User: The target is a transcriptional repressor from Planctomycetota.

Target sequence: MREPPSANLRQRLRDVGLRATPARIAVARSLMMATGPLTHLEIAASLVATDVDKSTVFRVLQDLISAGLARRLDVGDHTWRYERASSIPTGPSGHAHPHLLCVDCGSVTCLADAKVELKVPRAVGDIEEVILKGHCQPCREANR

Starting nanobody, numbered sequentially along the chain: EVQLVESGGGLVQAGGSLRLSCVASGIDVFNNILAWYRQPPGNERDWVATIYRRLIVYADSVKGRFTVSRDNAKNTLYLQMNSLEPEDTATYYCWDFLNNIWGQGTLVTVSS

In silico complex, binder last:
Amino acid sequence: MREPPSANLRQRLRDVGLRATPARIAVARSLMMATGPLTHLEIAASLVATDVDKSTVFRVLQDLISAGLARRLDVGDHTWRYERASSIPTGPSGHAHPHLLCVDCGSVTCLADAKVELKVPRAVGDIEEVILKGHCQPCREANR
Amino acid sequence: EVQLVESGGGLVQAGGSLRLSCVASGIDVFNNILAWYRQPPGNERDWVATIYRRLIVYADSVKGRFTVSRDNAKNTLYLQMNSLEPEDTATYYCWDFLNNIWGQGTLVTVSS
Repeated sequence: MREPPSANLRQRLRDVGLRATPARIAVARSLMMATGPLTHLEIAASLVATDVDKSTVFRVLQDLISAGLARRLDVGDHTWRYERASSIPTGPSGHAHPHLLCVDCGSVTCLADAKVELKVPRAVGDIEEVILKGHCQPCREANR
Repeated sequence: EVQLVESGGGLVQAGGSLRLSCVASGIDVFNNILAWYRQPPGNERDWVATIYRRLIVYADSVKGRFTVSRDNAKNTLYLQMNSLEPEDTATYYCWDFLNNIWGQGTLVTVSS
């Protein structure tokens, strides 16, 4: 099953004290179906058919973050991205999962299944995010 | 000032193909959310497809038959329509999500 039933999303919303409005369900589903963190505009673009406007998407995202169902990610390009609140079990390096930012189109891909090894001196501090910057395959092919 | 101008509509027989164009000014077609809508005669506008950067989403009724693409150098959005059916008869519009700007529309008539 690639898509969770709406009943499961409704119950998760109610469990955290949120009414399960159609807009909240739509935004939460968009985050669950995504292959990586999405910008506010990417979420809004995916929901054009549902007539959920961008201000509603923003309010819903704030509600989901406050309720612990989503988190906000800064990938260093001055644009916030949002993903469902989930964690990859911490390994020896102690960070969640790496992301690839395409510097051409701005897409961000979750690399949870990729093998990334980091050896970081303890004096550096705690690593919370690993952001890799490069060119996604479609942009590499378009730029050739 | 954002302006969208559609073209490429016309009369085509069922099973045929057409390519619609939407030339944009005042916005960049890659970095803005653009959509195709259609309005069948006597009916309300129906969503057809949305494009934003690498994201493309289609209505179920057109999946596999219609393809959205763009030419960034010409700042133009395209809708390739294949395997046209009489039910595809409509005025087709492109739409800018953030500015809520519509083009004037281009009429597509599919005869049986």

Advisor: Every structure and outcome here comes from prediction, with no binding measurements behind it.

User: The first round changes the binder's Leu55 to Tyr, in CDR2. What happens?

Advisor: The mutation is computed to be strongly unfavorable. Leu55 lies against Ala45 and Ser46 on a target helix, and with tyrosine there the nanobody has no reliably predicted position on the target. That leaves no new contacts to inspect, so the cause is unclear. The starting design remains the template, the best design so far and the one each round builds on.

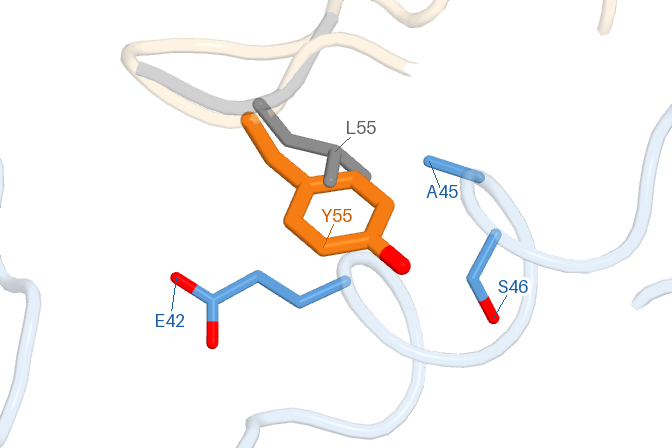
Leu55 to Tyr near the target's Glu42, Ala45 and Ser46, with the old side chain in gray, the new one in orange and target residues in blue. Here and below, any dashes link polar atoms that lie close in one sampled model; some don't hold up in repeat predictions, and the text doesn't count them.

User: What about Thr50 to Ile, also in CDR2?

Advisor: This too is computed to be strongly unfavorable. Thr50 touches the target's Ala45 and Val48, while the isoleucine variant has no dependable docking. Isoleucine keeps threonine's branched shape but trades the hydroxyl for a larger, nonpolar group. It might seem a natural partner for alanine and valine, but the space may be too tight, or the hydroxyl may help the binder hold its shape. Thr50 stays.

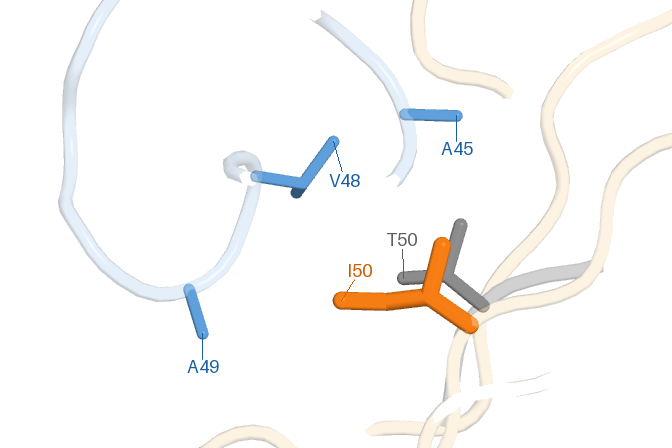
Thr50 to Ile, with the target's Ala45, Val48 and Ala49.

User: How do Ile33 to Leu in CDR1 and Phe97 to Leu in CDR3 fare together?

Advisor: The pair is computed to be unfavorable by a wide margin and is not kept. In the template, Ile33 meets the target's Leu41 and Ala45, and Phe97 spreads over Ala44, Val48, Asp53 and Lys54. The double mutant cannot be placed on the target with confidence. Both positions stay hydrophobic, so the altered shapes may be the trouble, with a branch moved at 33 and a flat ring lost at 97. This round cannot divide the blame between them.

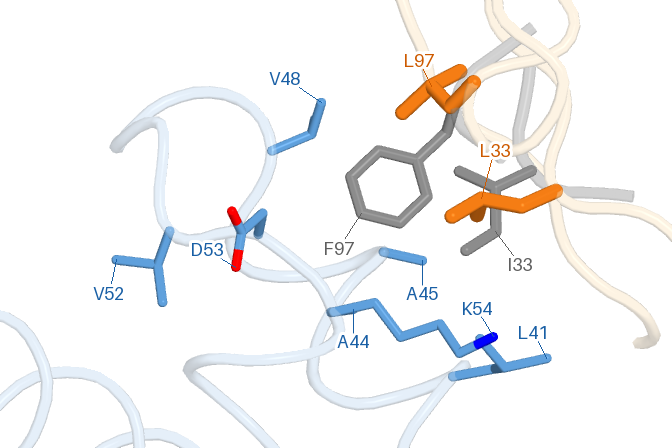
Ile33 to Leu and Phe97 to Leu, with target residues including Leu41, Ala44, Ala45, Val48 and Lys54.

User: And Leu55 to Trp?

Advisor: A strongly unfavorable effect is computed, so the template is unchanged. Leucine's fit against the target's Ala45 and Ser46 gives way to an uncertain docking, as it does with tyrosine. This template seems to cope poorly with a large ring at 55, though the predictions do not show why.

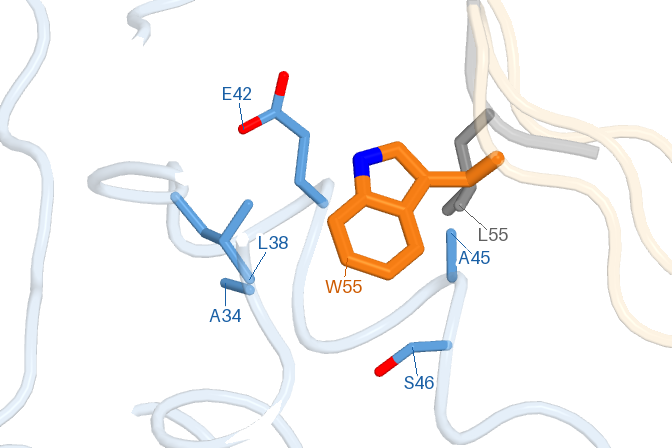
Leu55 to Trp, with the target's Ala34, Leu38, Glu42, Ala45 and Ser46.

User: This round combines Arg53 to Lys in CDR2 with Leu98 to Gln in CDR3. What is the result?

Advisor: Together they are computed to be favorable, and both enter the template. Like the arginine before it, Lys53 forms a hydrogen bond to the backbone of Cys105, in a target loop, and it retains the positive charge. Leu98 rests against the target's Leu41 and Lys54, whereas Gln98 only grazes Leu41. The binder's Phe97 also loses touch with the target's Asp53.

The contacts do not account for the gain. A polar glutamine might suit a partly exposed spot better than leucine, but neither mutation can be credited separately.

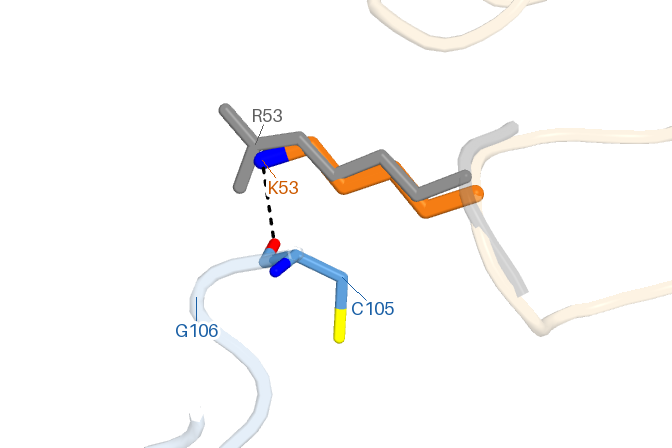
Arg53 to Lys, with the target's Cys105 and Gly106.

User: What does Tyr52 to Val do in CDR2?

Advisor: It is computed to be highly unfavorable. Tyr52 covers Leu41, Glu42 and Ala45 on the target helix, and with valine no trustworthy complex emerges. A short, branched side chain probably cannot span the surface that the aromatic ring does. The template keeps its tyrosine.

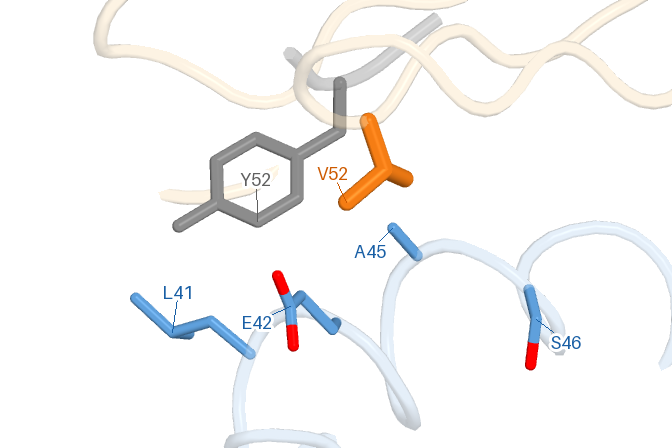
Tyr52 to Val, laid onto the earlier design's pose, with the target's Leu41, Glu42, Ala45 and Ser46.

User: How about Phe30 to Ile, in CDR1?

Advisor: That mutation is computed to be unfavorable and is dropped. Phe30 leans on the target's Cys105, but Ile30 makes no lasting contact with the target. The hydrogen bond from the binder's Lys53 to the Cys105 backbone disappears as well. Hydrophobic character alone seems insufficient here, and the ring's reach is probably what brings this position up to the cysteine.

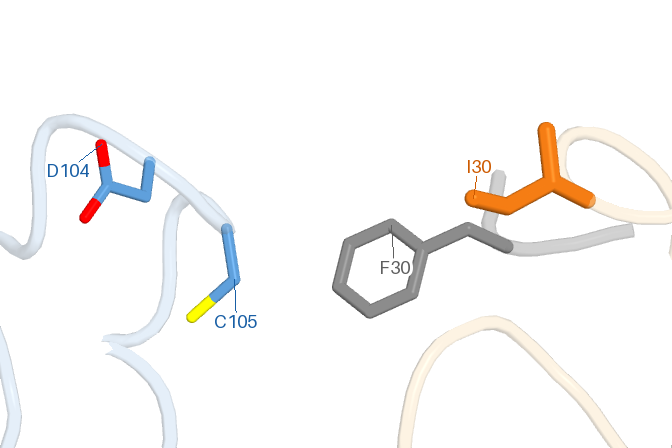
Phe30 to Ile, with the target's Asp104 and Cys105.

User: What comes of Phe97 to Tyr?

Advisor: The computed effect is favorable, and Tyr97 joins the template. It preserves the phenylalanine's contacts with the target's Ala44, Val48 and Lys54 and adds a hydrogen bond to the backbone of Lys54. The two side chains differ only by a hydroxyl, so the likely explanation is that the ring keeps its place while the hydroxyl finds a polar partner at the edge of the hydrophobic patch.

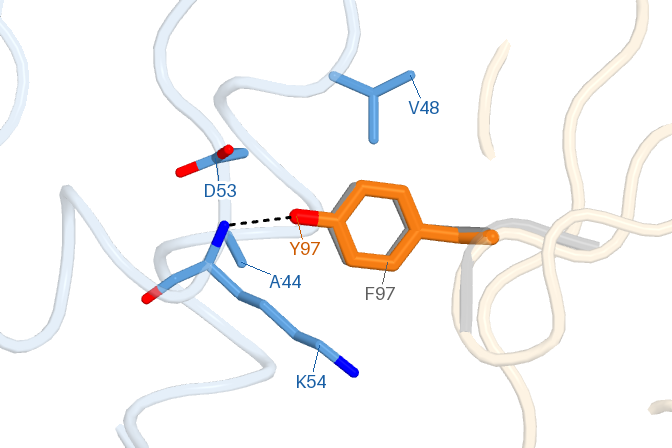
Phe97 to Tyr, with the target's Ala44, Val48, Asp53 and Lys54.

User: And Arg54 to His, in CDR2?

Advisor: Histidine is computed to be favorable and is carried forward. In the current template, the binder's Arg54 reaches only the target's Pro138, although in the starting design it also touches Cys105 and Cys139. His54 settles against Cys105, Pro138 and Cys139 together. A compact ring may fit this uncharged patch more steadily than a long, flexible, charged side chain.

The effects spread beyond that position. The binder's Lys53 now also rests on Cys105 and Gln98 makes firmer contact with Leu41, while Thr50 lets go of Ala45.

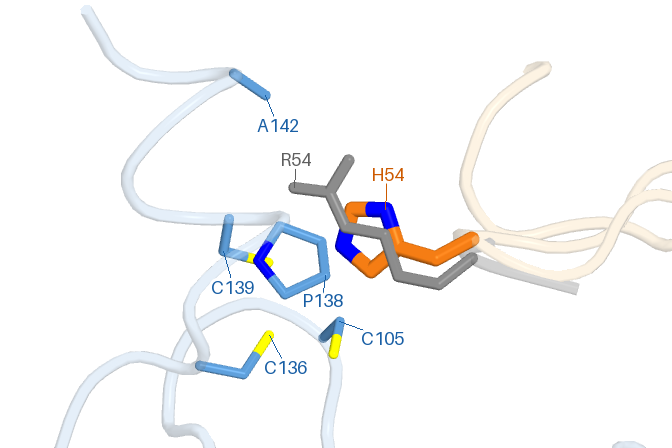
Arg54 to His, with the target's Cys105, Cys136, Pro138, Cys139 and Ala142.

User: What does Leu55 to Tyr do on this template?

Advisor: Here it is computed to be about neutral, so Leu55 stays. Tyr55 lies against the target's Ala45 and Ser46 just as leucine does, and the binder's Ile33 picks up a contact with Ala44. The same mutation is strongly unfavorable in the starting design, so its effect depends on the rest of the binder. Perhaps the mutations adopted since then steady the complex enough to accommodate the ring.

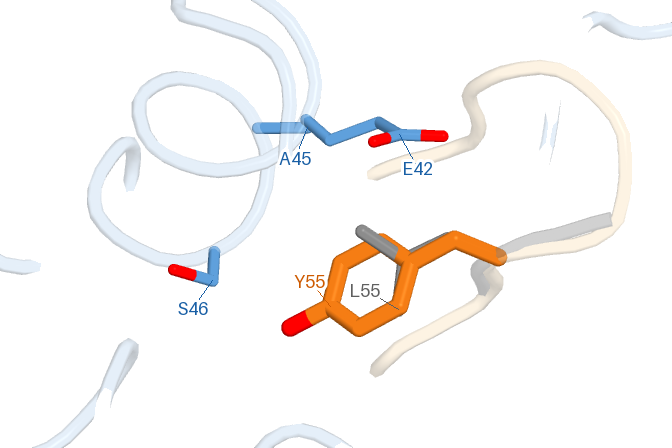
Leu55 to Tyr, with the target's Glu42, Ala45 and Ser46.

User: What about Asn100 to Asp, in CDR3?

Advisor: Essentially no change is computed, and the template retains Asn100. Neither side chain makes a persistent contact with the target. Aspartate is nearly the same shape as asparagine, and its negative charge presumably sits too far from the target to matter much.

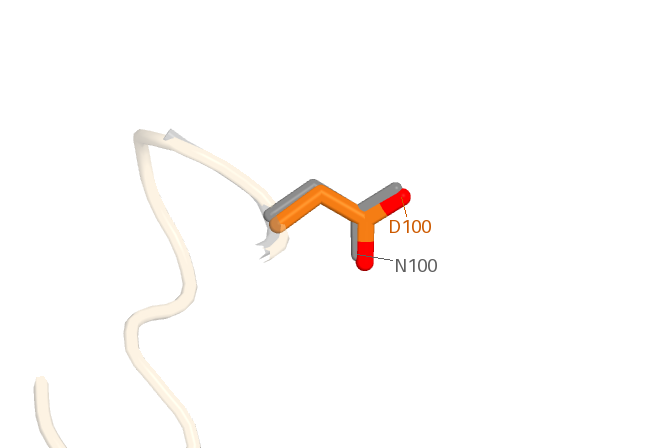
Asn100 to Asp, with no target residue near enough to be drawn.

User: How does Ile33 to Leu fare by itself?

Advisor: Alone, it is computed to be unfavorable, so Ile33 stays. Isoleucine touches the target's Leu41 and Ala45, whereas leucine shifts to Ala44, Ala45 and Val48. Its neighbors on the binder rearrange too: Trp47 gains Val48, and Tyr97 exchanges Val48 for Leu41.

Moving the branch one carbon outward seems to disturb a close fit, with leucine perhaps displacing Tyr97 from Val48. This mutation may also contribute to the earlier double mutant's result, although that round uses a different template.

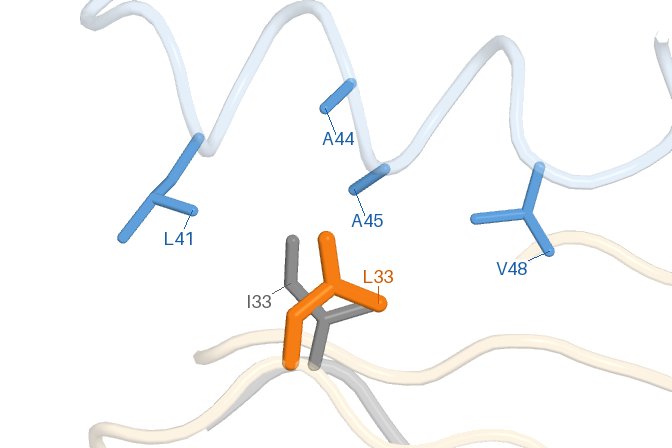
Ile33 to Leu, with the target's Leu41, Ala44, Ala45 and Val48.

User: What happens with Tyr52 to Arg?

Advisor: The outcome is computed to be strongly unfavorable, and Tyr52 is retained. Arginine could in principle form a salt bridge with the target's Glu42, but the prediction finds no convincing arrangement of the two proteins. Tyrosine also covers the nonpolar Leu41 and Ala45, and a flexible, charged side chain is probably a poor substitute for a broad ring there.

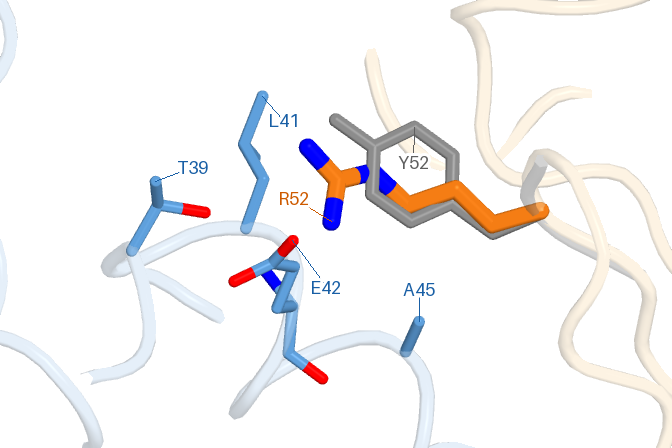
Tyr52 to Arg, laid onto the earlier design's pose, with the target's Thr39, Leu41, Glu42 and Ala45.

User: And Phe30 to Asn?

Advisor: Asparagine is computed to be unfavorable and is not adopted. The phenylalanine's contact with the target's Cys105 is lost with nothing stable in its place, and the binder's Gln98 slips off Leu41. A polar replacement and a hydrophobic one now both miss the cysteine, which supports the idea that the ring's size and shape matter.

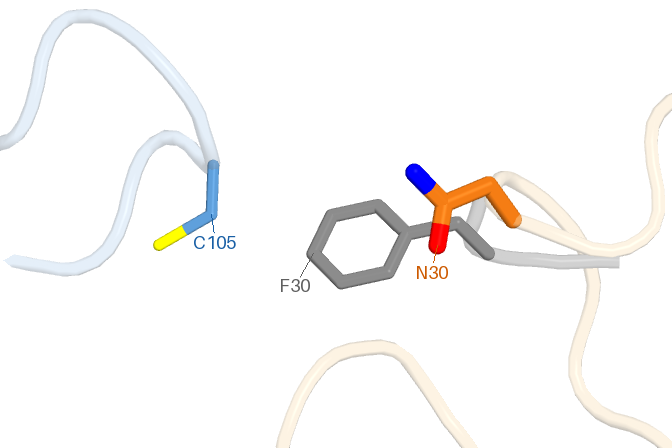
Phe30 to Asn, with the target's Cys105.

User: What is the effect of His54 to Gly?

Advisor: It is computed to be unfavorable, so His54 remains. Histidine sits against the target's Cys105, Pro138 and Cys139, while glycine only brushes Cys105 and Pro138. Elsewhere on the binder, Phe30 gains the target's Asp104 and Thr50 regains Ala45, but Gln98 loses Leu41. Removing the side chain probably leaves the patch uncovered and may loosen the loop. It also suggests that histidine offers more than the mere removal of arginine's charge.

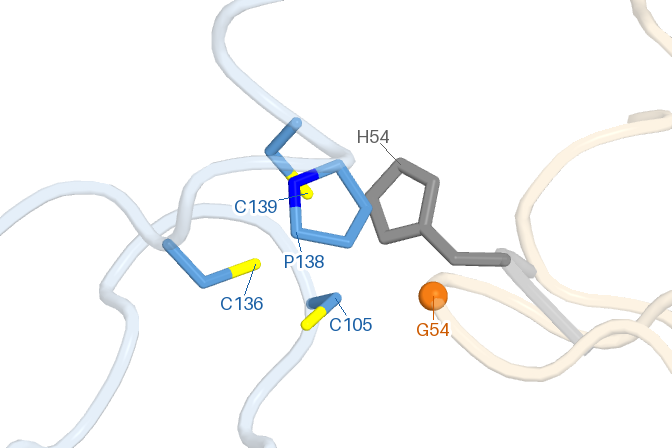
His54 to Gly, with the target's Cys105, Cys136, Pro138 and Cys139.

User: How about Tyr52 to Ala?

Advisor: A large unfavorable effect is computed, and the template stands. Alanine's methyl group can hardly replace the ring across the target's Leu41, Glu42 and Ala45, and the docking again becomes uncertain. With valine, arginine and alanine all faring this way, the tyrosine looks like an anchor for the interface, though these variants do not separate the roles of its ring and its hydroxyl.

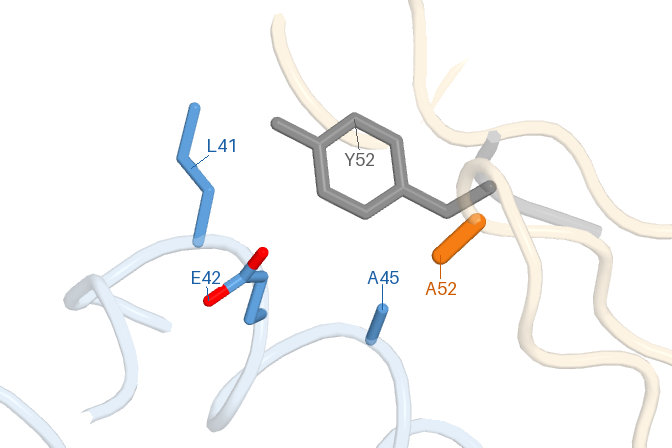
Tyr52 to Ala, laid onto the earlier design's pose, with the target's Leu41, Glu42 and Ala45.

User: Which design comes out best overall?

Advisor: The best is the template carrying Arg53 to Lys, Arg54 to His, Phe97 to Tyr and Leu98 to Gln. It is computed to be far more favorable than the starting design, and its interface is predicted with confidence.

Final sequence: EVQLVESGGGLVQAGGSLRLSCVASGIDVFNNILAWYRQPPGNERDWVATIYKHLIVYADSVKGRFTVSRDNAKNTLYLQMNSLEPEDTATYYCWDYQNNIWGQGTLVTVSS

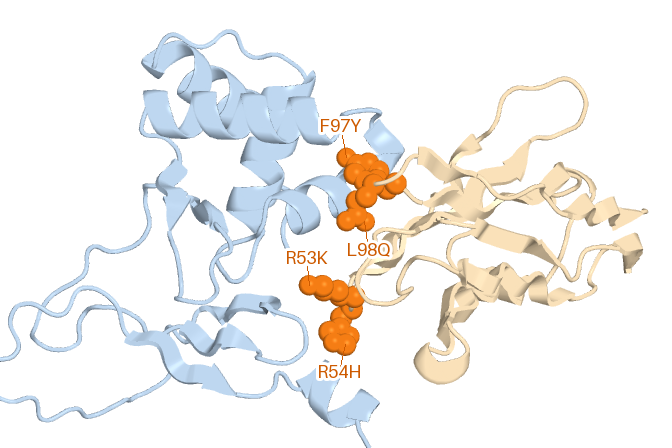
The whole final complex, with the target in pale blue, the binder in pale orange and the side chains that differ from the start as orange spheres.

User: So what does this target want from a binder?

Advisor: The predictions favor close-fitting cover of two areas. On the target helix running from Leu41 to Ala49, they favor the binder's Tyr52 as a broad aromatic anchor, Ile33 with its particular branching, and the small Thr50. Tyr97 covers Ala44 and Val48 while hydrogen bonding to the target's Lys54 backbone. Leu55, Gln98 and the framework residue Trp47 complete this face, though Trp47 is never varied.

Around the target's Cys105, Pro138 and Cys139, they favor rings, with phenylalanine at binder position 30 and histidine at 54. Lys53 supplies a hydrogen bond to the Cys105 backbone, but its benefit is seen only together with Gln98.

The predictions argue against small or charged replacements for Tyr52, smaller side chains at 30, glycine at 54, leucine at 33 and isoleucine at 50. Large rings at 55 are costly in the starting design, and tyrosine there is merely tolerated later. Overall, they favor preserving the side-chain shapes that fit the helix, covering the cysteine and proline patch, and adding a polar group where the target's backbone offers a partner.